# Shaping an antibody against a DeoR-like sensor domain

The target is a Lactobacillus protein containing the C-terminal sensor domain of a DeoR-like transcriptional repressor. Its sequence, which may cover only one domain, is: MIEYVKHFIATHFFSKFHARLAFIYPSTITTDGLYMADVEQTQIKRIMLVNSNIVLALIDHTKFNNNNDFVKLCDLDYLDYVITDRPISDDTILQALKKNRVNIIYKKLGGIL

The starting antibody Fv is: VH: QVQLQESGPGLVKPSETLSLTCTVSGFSISDYHLHWVRQAPGKGLEWLGVIYSNGKTDYNTPFTSRLTISVDTSKNQFSLKLSSVTAADTAVYYCARANVDAMDHWGQGTLVTVSS VL: EIVLTQSPDFQSVTPKEKVTITCRASQSVGLYLHWYQQKPDQSPKLLIKHATKLLSGIPSRFSGSGSGTDFTLTINSLEAEDAATYYCQQTLYSPLTFGQGTKLEIK

Predicted structure:
Amino acid sequence: MIEYVKHFIATHFFSKFHARLAFIYPSTITTDGLYMADVEQTQIKRIMLVNSNIVLALIDHTKFNNNNDFVKLCDLDYLDYVITDRPISDDTILQALKKNRVNIIYKKLGGIL
Amino acid sequence: QVQLQESGPGLVKPSETLSLTCTVSGFSISDYHLHWVRQAPGKGLEWLGVIYSNGKTDYNTPFTSRLTISVDTSKNQFSLKLSSVTAADTAVYYCARANVDAMDHWGQGTLVTVSS
Amino acid sequence: EIVLTQSPDFQSVTPKEKVTITCRASQSVGLYLHWYQQKPDQSPKLLIKHATKLLSGIPSRFSGSGSGTDFTLTINSLEAEDAATYYCQQTLYSPLTFGQGTKLEIK
């Protein structure tokens, strides 16, 4: 009962916050999607993804195609932008992002990532 | 190439258990929520239930006592068992996957007829 | 249980015309509303997720709008291949539910 009420409140209150921009800091991006390290963060971020007008992923060049036991957050088609510090050298990632209409922005991020 | 394909007997006798398997390829089954949906001939879509990526299940209310959804990750398969079937269970049965919630890939469907 | 009521149930449409299908939820489902297309003897195909997000590979003549209880699927210049049955679906509350469907035919 108590856990059901907590889940209901979290789901409904977060879905009512219509954030215009969602910034996601994934642990990795692969051709299969965005991955996070933490299950609880994944649940919260999914609500943000649904309720945002624009979804931006911030990730540095070293974290693409990281083959670890991360938790899948979402497919690539949830993204509008990827912001990264260097041109993406992996052609398979580039093609996957283009197929999903994801805009790539290259910026030196000063350690924010 | 993401694919889901249903398999199982097309004819089941009343009171017996309907058993279907969905074989998947092109994705990691543990990354998605896996659904069963059915459609009686000439009718609309009816959600049966889901097995979430964490292994928990949720079933539509009329089916809670009769339905079991399970997964076998080693075979890239998940299954449906529906006990005590009647003619009302005659339908095309679809498996589908969902990342967050929307069912972005569906199997081709398999017709199951319940008849003596 | 959330009831989704589609309108119209059936429509015969001339090619190149604009088609509008509505879906009304019995209570708010936020943005957790999706649209599927089902051609005869085929499985459903996801067109639009979360009310407005067009899937990759779906023609741009399809669009979705709405939030809460009132949702619209629009086909802006109907093609012959768009003859199908269209379903809305909500995923905010268990059990997940579909609308009764809207069948489009070509005149």

The site combines helical residues, including Val39, Arg46, Val50, Asn51, Asp77 and Tyr78, with Tyr35, Lys72 and Cys74 on strands and Asp75 in a loop. All structures and binding effects described here are computed predictions, not experimental findings. Antibody residues are labelled VH or VL and numbered sequentially along each chain.

At the start, VH Asp31, Tyr32, Asn99 and Val100 cover the surface from target Tyr35 to Tyr78, while VL Leu31, Tyr32, Lys49 and His50 gather around target Val50, Asp77 and Tyr78. Each step mutates the incumbent, the best design so far, and is judged against it.

## CDR-H3, CDR-H1 and the surface around Asp75

Step 1 pairs VH N99D with VL K49W and is expected to hurt. In the incumbent, VH Asn99 rests against target Cys74 and Asp75 and hydrogen-bonds to the Asp75 backbone. VL Lys49, a framework residue, forms a salt bridge with target Asp77 and leans on Tyr78. The variant cannot be placed reliably, but adding an acid and removing a base plausibly both suit this acidic patch poorly.

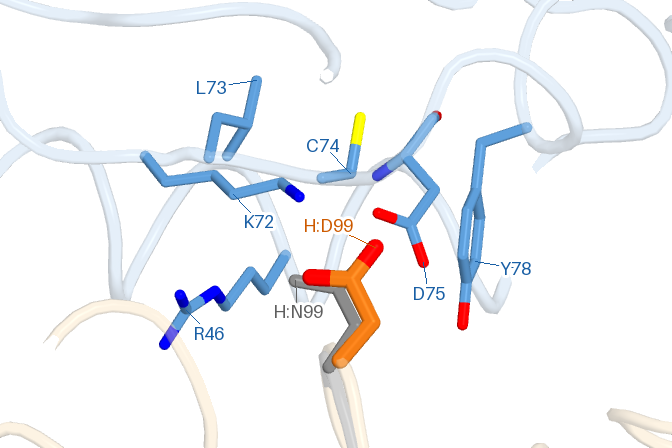
VH N99D overlaid on the earlier pose near target Cys74, Asp75 and Tyr78, with the old side chain gray, the new one orange and target residues blue. In every panel, a dashed line is a polar contact in that particular model; some don't hold up in repeat predictions, and the text doesn't count them.

In step 2, VH D31I and VL L55I are together expected to hurt. VH Asp31 hydrogen-bonds to target Tyr35 and lies against Lys72, whereas VL Leu55 has no lasting contact. The new arrangement is uncertain, though an isoleucine side chain cannot make that hydrogen bond, so the VH mutation is the likelier cause.

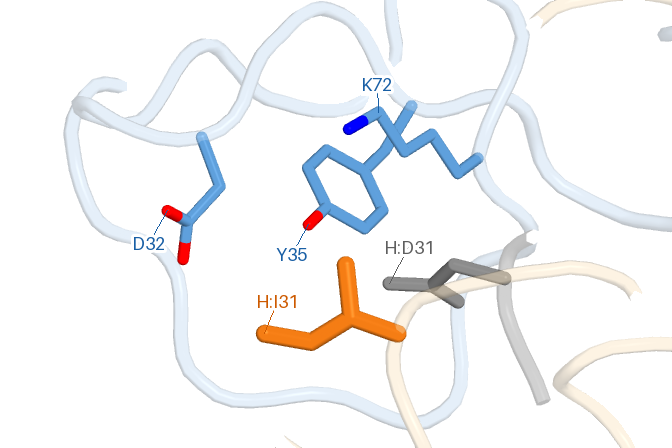
VH D31I with target Asp32, Tyr35 and Lys72.

Step 3 makes VH N99E alone, which is expected to hurt. No dependable structure emerges, but the loss belongs to this one position. Glutamate is longer than asparagine and negatively charged, so it may fit the backbone hydrogen bond poorly while repelling target Asp75. The starting design remains the incumbent.

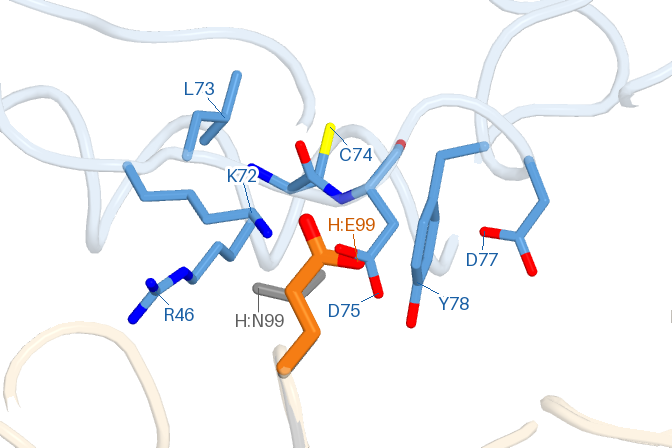
VH N99E overlaid on the earlier pose beside target Cys74, Asp75 and Asp77.

## The VH loops near Arg46

VH S53E, the only mutation in step 4, is expected to help greatly. The serine in CDR-H2 has no consistent partner, while the glutamate forms a salt bridge with target Arg46. It appears to supply both the reach and the charge needed to engage the arginine. Compare step 3: the same amino acid has opposite effects in different surroundings. This variant becomes the incumbent.

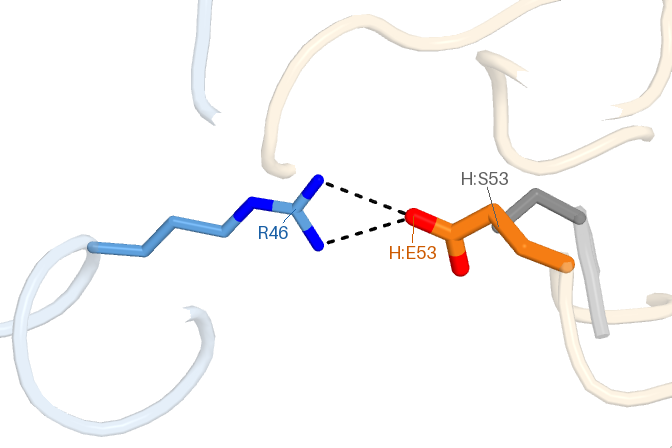
VH S53E with target Arg46.

Step 5 combines VH N99D and V100W, and the pair is expected to hurt badly. VH Val100 nestles against target Arg46 and Tyr78, where a tryptophan may be too bulky, and the aspartate brings negative charge toward target Asp75. With no trustworthy placement of the variant, neither explanation is established.

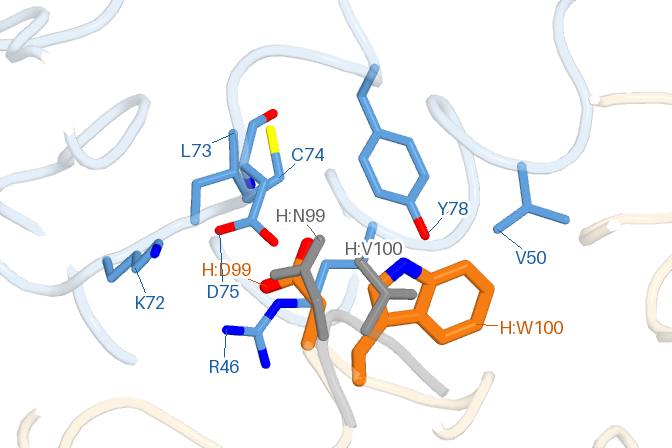
VH V100W and N99D overlaid on the earlier pose among target Arg46, Cys74, Asp75 and Tyr78.

## The loops facing the helical surface

For step 6, VL L31N and Y32F in CDR-L1 are expected to hurt substantially. Both original residues touch target Val50, and in the incumbent VL Tyr32 also hydrogen-bonds to target Asn51. Phenylalanine lacks the hydroxyl for that bond, and asparagine is a more polar neighbour for a valine than leucine is. Either could matter, but the variant's contacts are unresolved.

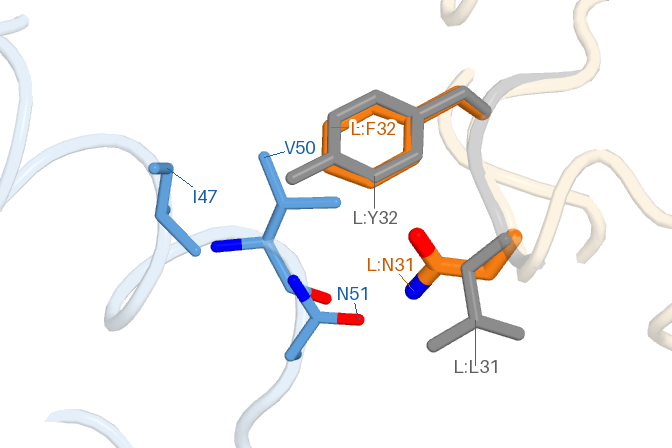
VL Y32F and L31N overlaid on the earlier pose by target Ile47, Val50 and Asn51.

Step 7 introduces VH N54F and VL Y93E, a combination expected to help. VH Asn54 has no stable contact, but the phenylalanine settles against target Val39. VL position 93 stays unengaged with either side chain, and VL Leu31 loses its contact with target Val50. The added hydrophobic contact is the most evident explanation, although the mutations are not separated here. Both pass into the new incumbent.

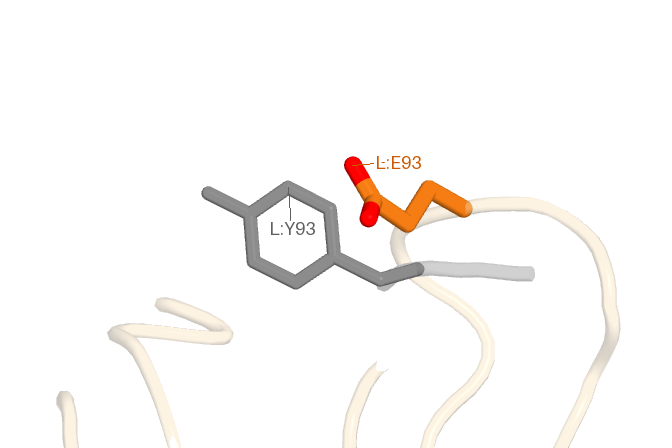
VL Y93E, with no target residue close enough to be drawn.

VH H33D and VL K53R, made together in step 8, are expected to help. VH His33 hydrogen-bonds to target Arg46, which the aspartate only grazes. VL Lys53 brushes target Ser52, and the arginine instead makes faint contact with target Leu49 and Tyr78. These contacts do not explain the gain, though longer-range attraction between opposite charges may contribute. The incumbent takes on both mutations.

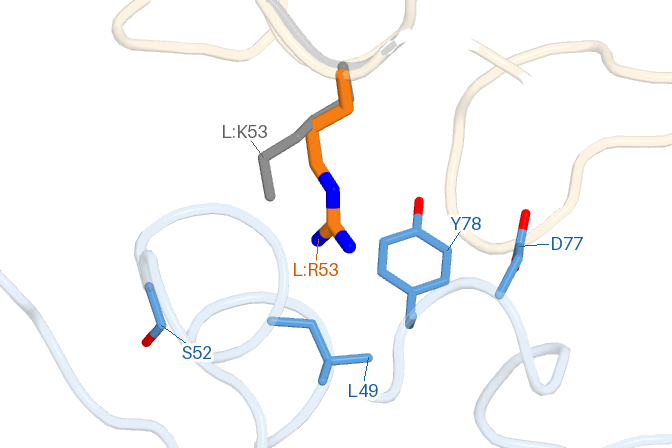
VL K53R with target Leu49, Ser52, Asp77 and Tyr78.

## The CDR1 tyrosines and VH Asn99

Step 9, VH Y32Q with N99R, is expected to hurt severely. VH Tyr32 hydrogen-bonds to target Lys72 and Asp75 and lies against the latter. VH Asn99 keeps its bond to the Asp75 backbone, touches target Asp75 and Tyr78, and by now also hydrogen-bonds to Asp77. Arginine might seem a natural partner for these acids, yet the variant finds no clear binding position. Its bulk, the loss of the tyrosine, or both may outweigh any attraction.

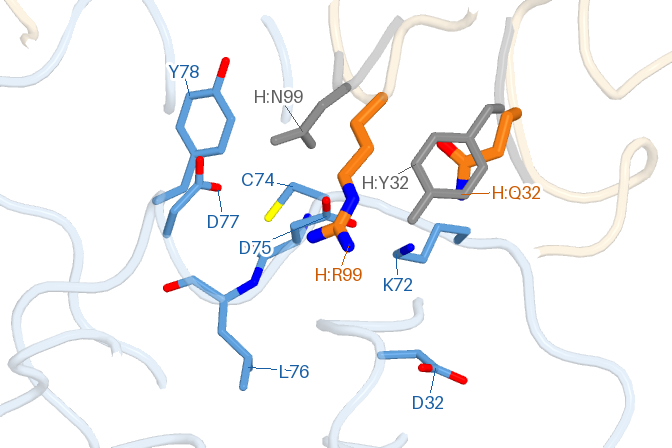
VH N99R and Y32Q overlaid on the earlier pose around target Lys72, Asp75, Asp77 and Tyr78.

At the same positions, step 10 makes VH Y32K and N99Y, which are expected to hurt greatly. The geometry is uncertain, so the explanation rests on chemistry. Lysine puts a positive charge where the tyrosine bonded to target Lys72, and a large ring at VH position 99 is unlikely to reproduce asparagine's compact hydrogen bonding.

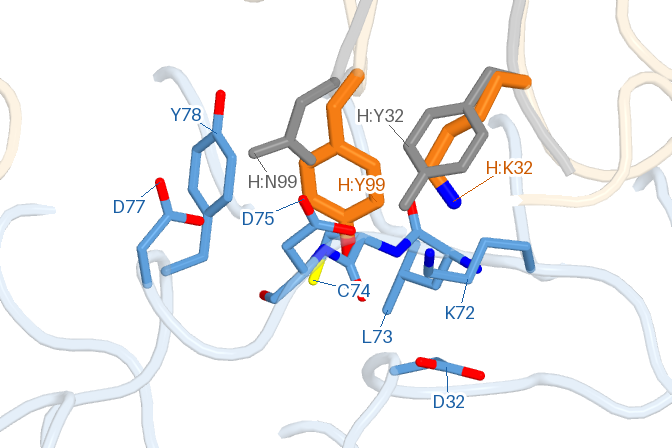
VH N99Y and Y32K overlaid on the earlier pose near target Lys72, Asp75 and Asp77.

Step 11 joins VH D33P to VL Y32F and is expected to hurt by a wide margin. VH Asp33 only skims target Arg46, but proline could reshape CDR-H1 by restricting its backbone. The VL mutation again removes the hydroxyl that bonds to target Asn51. The complex is too poorly defined to show which matters more.

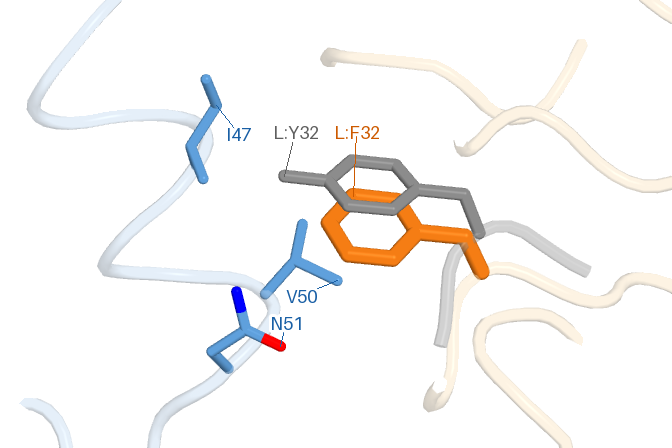
VL Y32F with target Ile47, Val50 and Asn51.

## Polar contacts across the site

In step 12, VH D31N and the reversion VH F54N are expected to hurt. VH Asn31 still lies against target Lys72 but lacks the hydrogen bond to Tyr35. VH Phe54 touches target Val39 and Gln43 in the incumbent, and asparagine keeps neither contact. Elsewhere, the bond from VL Tyr32 to target Asn51 disappears. The result fits steps 2 and 7 without isolating either position.

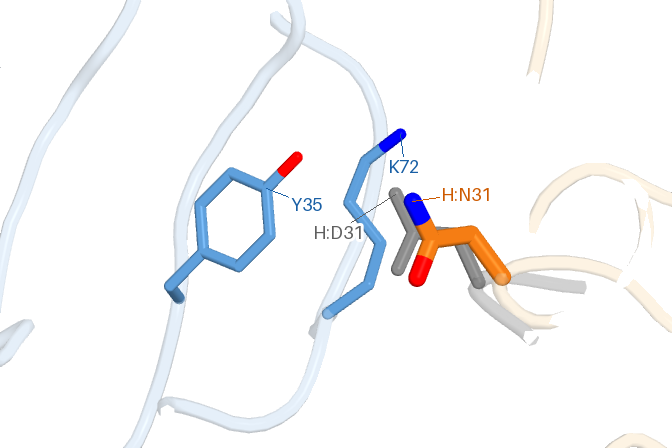
VH D31N with target Tyr35 and Lys72.

Step 13 brings VH N99D together with VL L92K, and this is expected to hurt. The aspartate keeps the bond to the target Asp75 backbone and touches Cys74 and Asp75, but it loses the Tyr78 contact and the Asp77 hydrogen bond. Its charge now sits close to both target acids, suggesting repulsion. VL position 92 has no regular contact before or after, and VL Tyr32 again loses its bond to target Asn51.

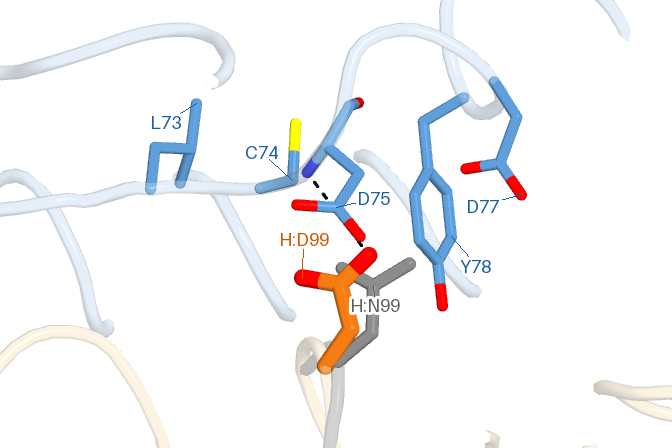
VH N99D with target Cys74, Asp75, Asp77 and Tyr78.

VH E53D and VL Y32F, the mutations of step 14, are expected to hurt sharply. The shorter acid retains the salt bridge with target Arg46. VL Phe32 sits against target Ile47 and Val50 without bonding to Asn51, while VH Tyr32 gains packing against target Lys72. The missing hydroxyl is a reasonable suspect, but a less favorable salt bridge cannot be excluded. Even conservative mutations can carry a large predicted cost.

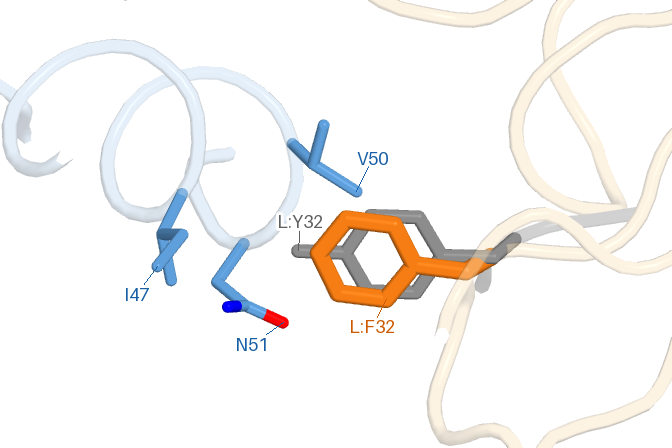
VL Y32F beside target Ile47, Val50 and Asn51.

## The patch from Lys72 to Tyr78

Step 15 makes VH Y32E and N99L, which are expected to hurt badly. Glutamate sets an acid where the tyrosine bonded to target Asp75. Leucine is close to asparagine in size, but its side chain cannot hydrogen-bond to the Asp75 backbone or to Asp77. The variant has no reliable placement, so these causes remain inferences.

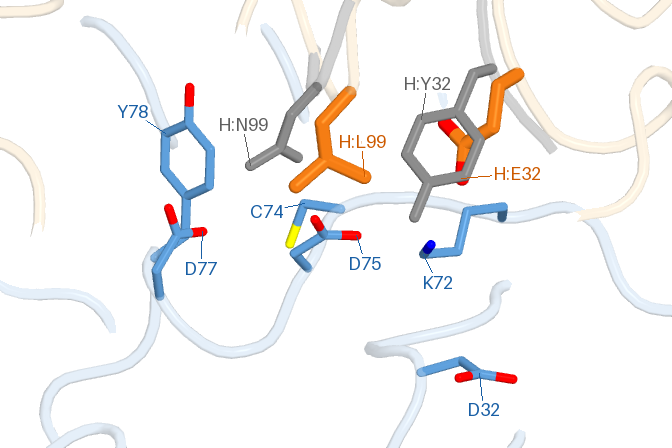
VH N99L and Y32E overlaid on the earlier pose by target Lys72, Asp75 and Asp77.

With VH N99R and VL H50F, step 16 is expected to hurt greatly. VL His50 rests on target Val50 and Tyr78, and the prediction is too uncertain to show whether phenylalanine does the same. Arginine at VH position 99 now fares poorly with VH Tyr32 intact, which hints that opposite charge cannot replace asparagine's fit, although the VL mutation may share the blame.

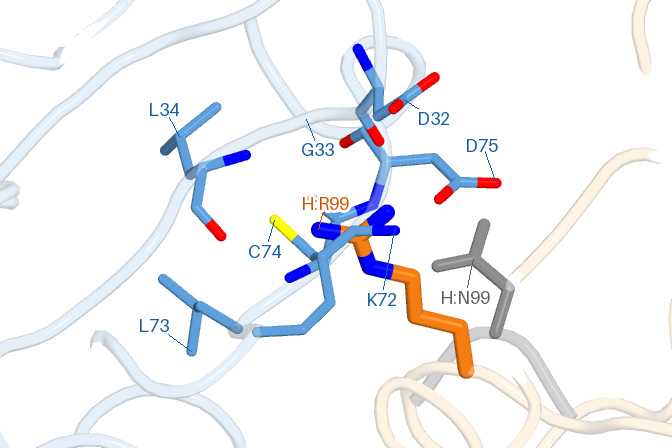
VH N99R overlaid on the earlier pose near target Asp32, Lys72, Cys74 and Asp75.

## The whole interface

The best design overall is the incumbent from step 8, carrying VH H33D, S53E and N54F with VL K53R and Y93E. Together these are expected to help greatly relative to the start, and the interface is modelled with confidence.

Its sequence is: VH: QVQLQESGPGLVKPSETLSLTCTVSGFSISDYDLHWVRQAPGKGLEWLGVIYEFGKTDYNTPFTSRLTISVDTSKNQFSLKLSSVTAADTAVYYCARANVDAMDHWGQGTLVTVSS VL: EIVLTQSPDFQSVTPKEKVTITCRASQSVGLYLHWYQQKPDQSPKLLIKHATRLLSGIPSRFSGSGSGTDFTLTINSLEAEDAATYYCQQTLESPLTFGQGTKLEIK

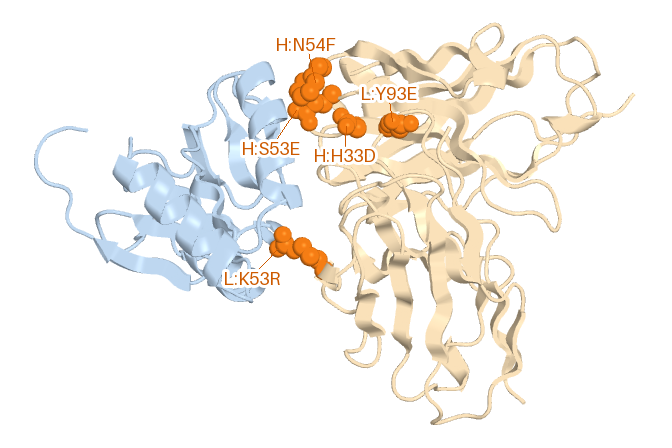
The whole final complex, with the target pale blue, the antibody pale orange and side chains that differ from the start as orange spheres.

Around target Asp75 and Asp77, the predictions favor a small, neutral, hydrogen-bonding residue, VH Asn99, supported by VH Tyr32 and by salt bridges from VH Arg97 to Asp75 and VL Lys49 to Asp77. VH Asp104 remains near the like charge of Asp75, and its replacement is untested. Nearby, VH Asp31 supplies a hydrogen bond to target Tyr35.

On the helical surface, they favor glutamate at VH position 53 to pair with target Arg46, the only gain traced to a single mutation. The preferred packing puts the ring of VH Phe54 on target Val39 and Gln43, compact VH Val100 among Arg46, Cys74 and Tyr78, and VL His50 against Val50 and Tyr78. VL Tyr32 offers both a ring for target Val50 and a hydroxyl for Asn51.

The predictions argue against acidic, bulky or purely hydrophobic residues at VH position 99, tryptophan at VH position 100, and replacement of either Tyr32, though most of that evidence comes from paired mutations. They favor keeping the existing hydrogen bonds while giving unengaged loop positions side chains that complement the target surface they face.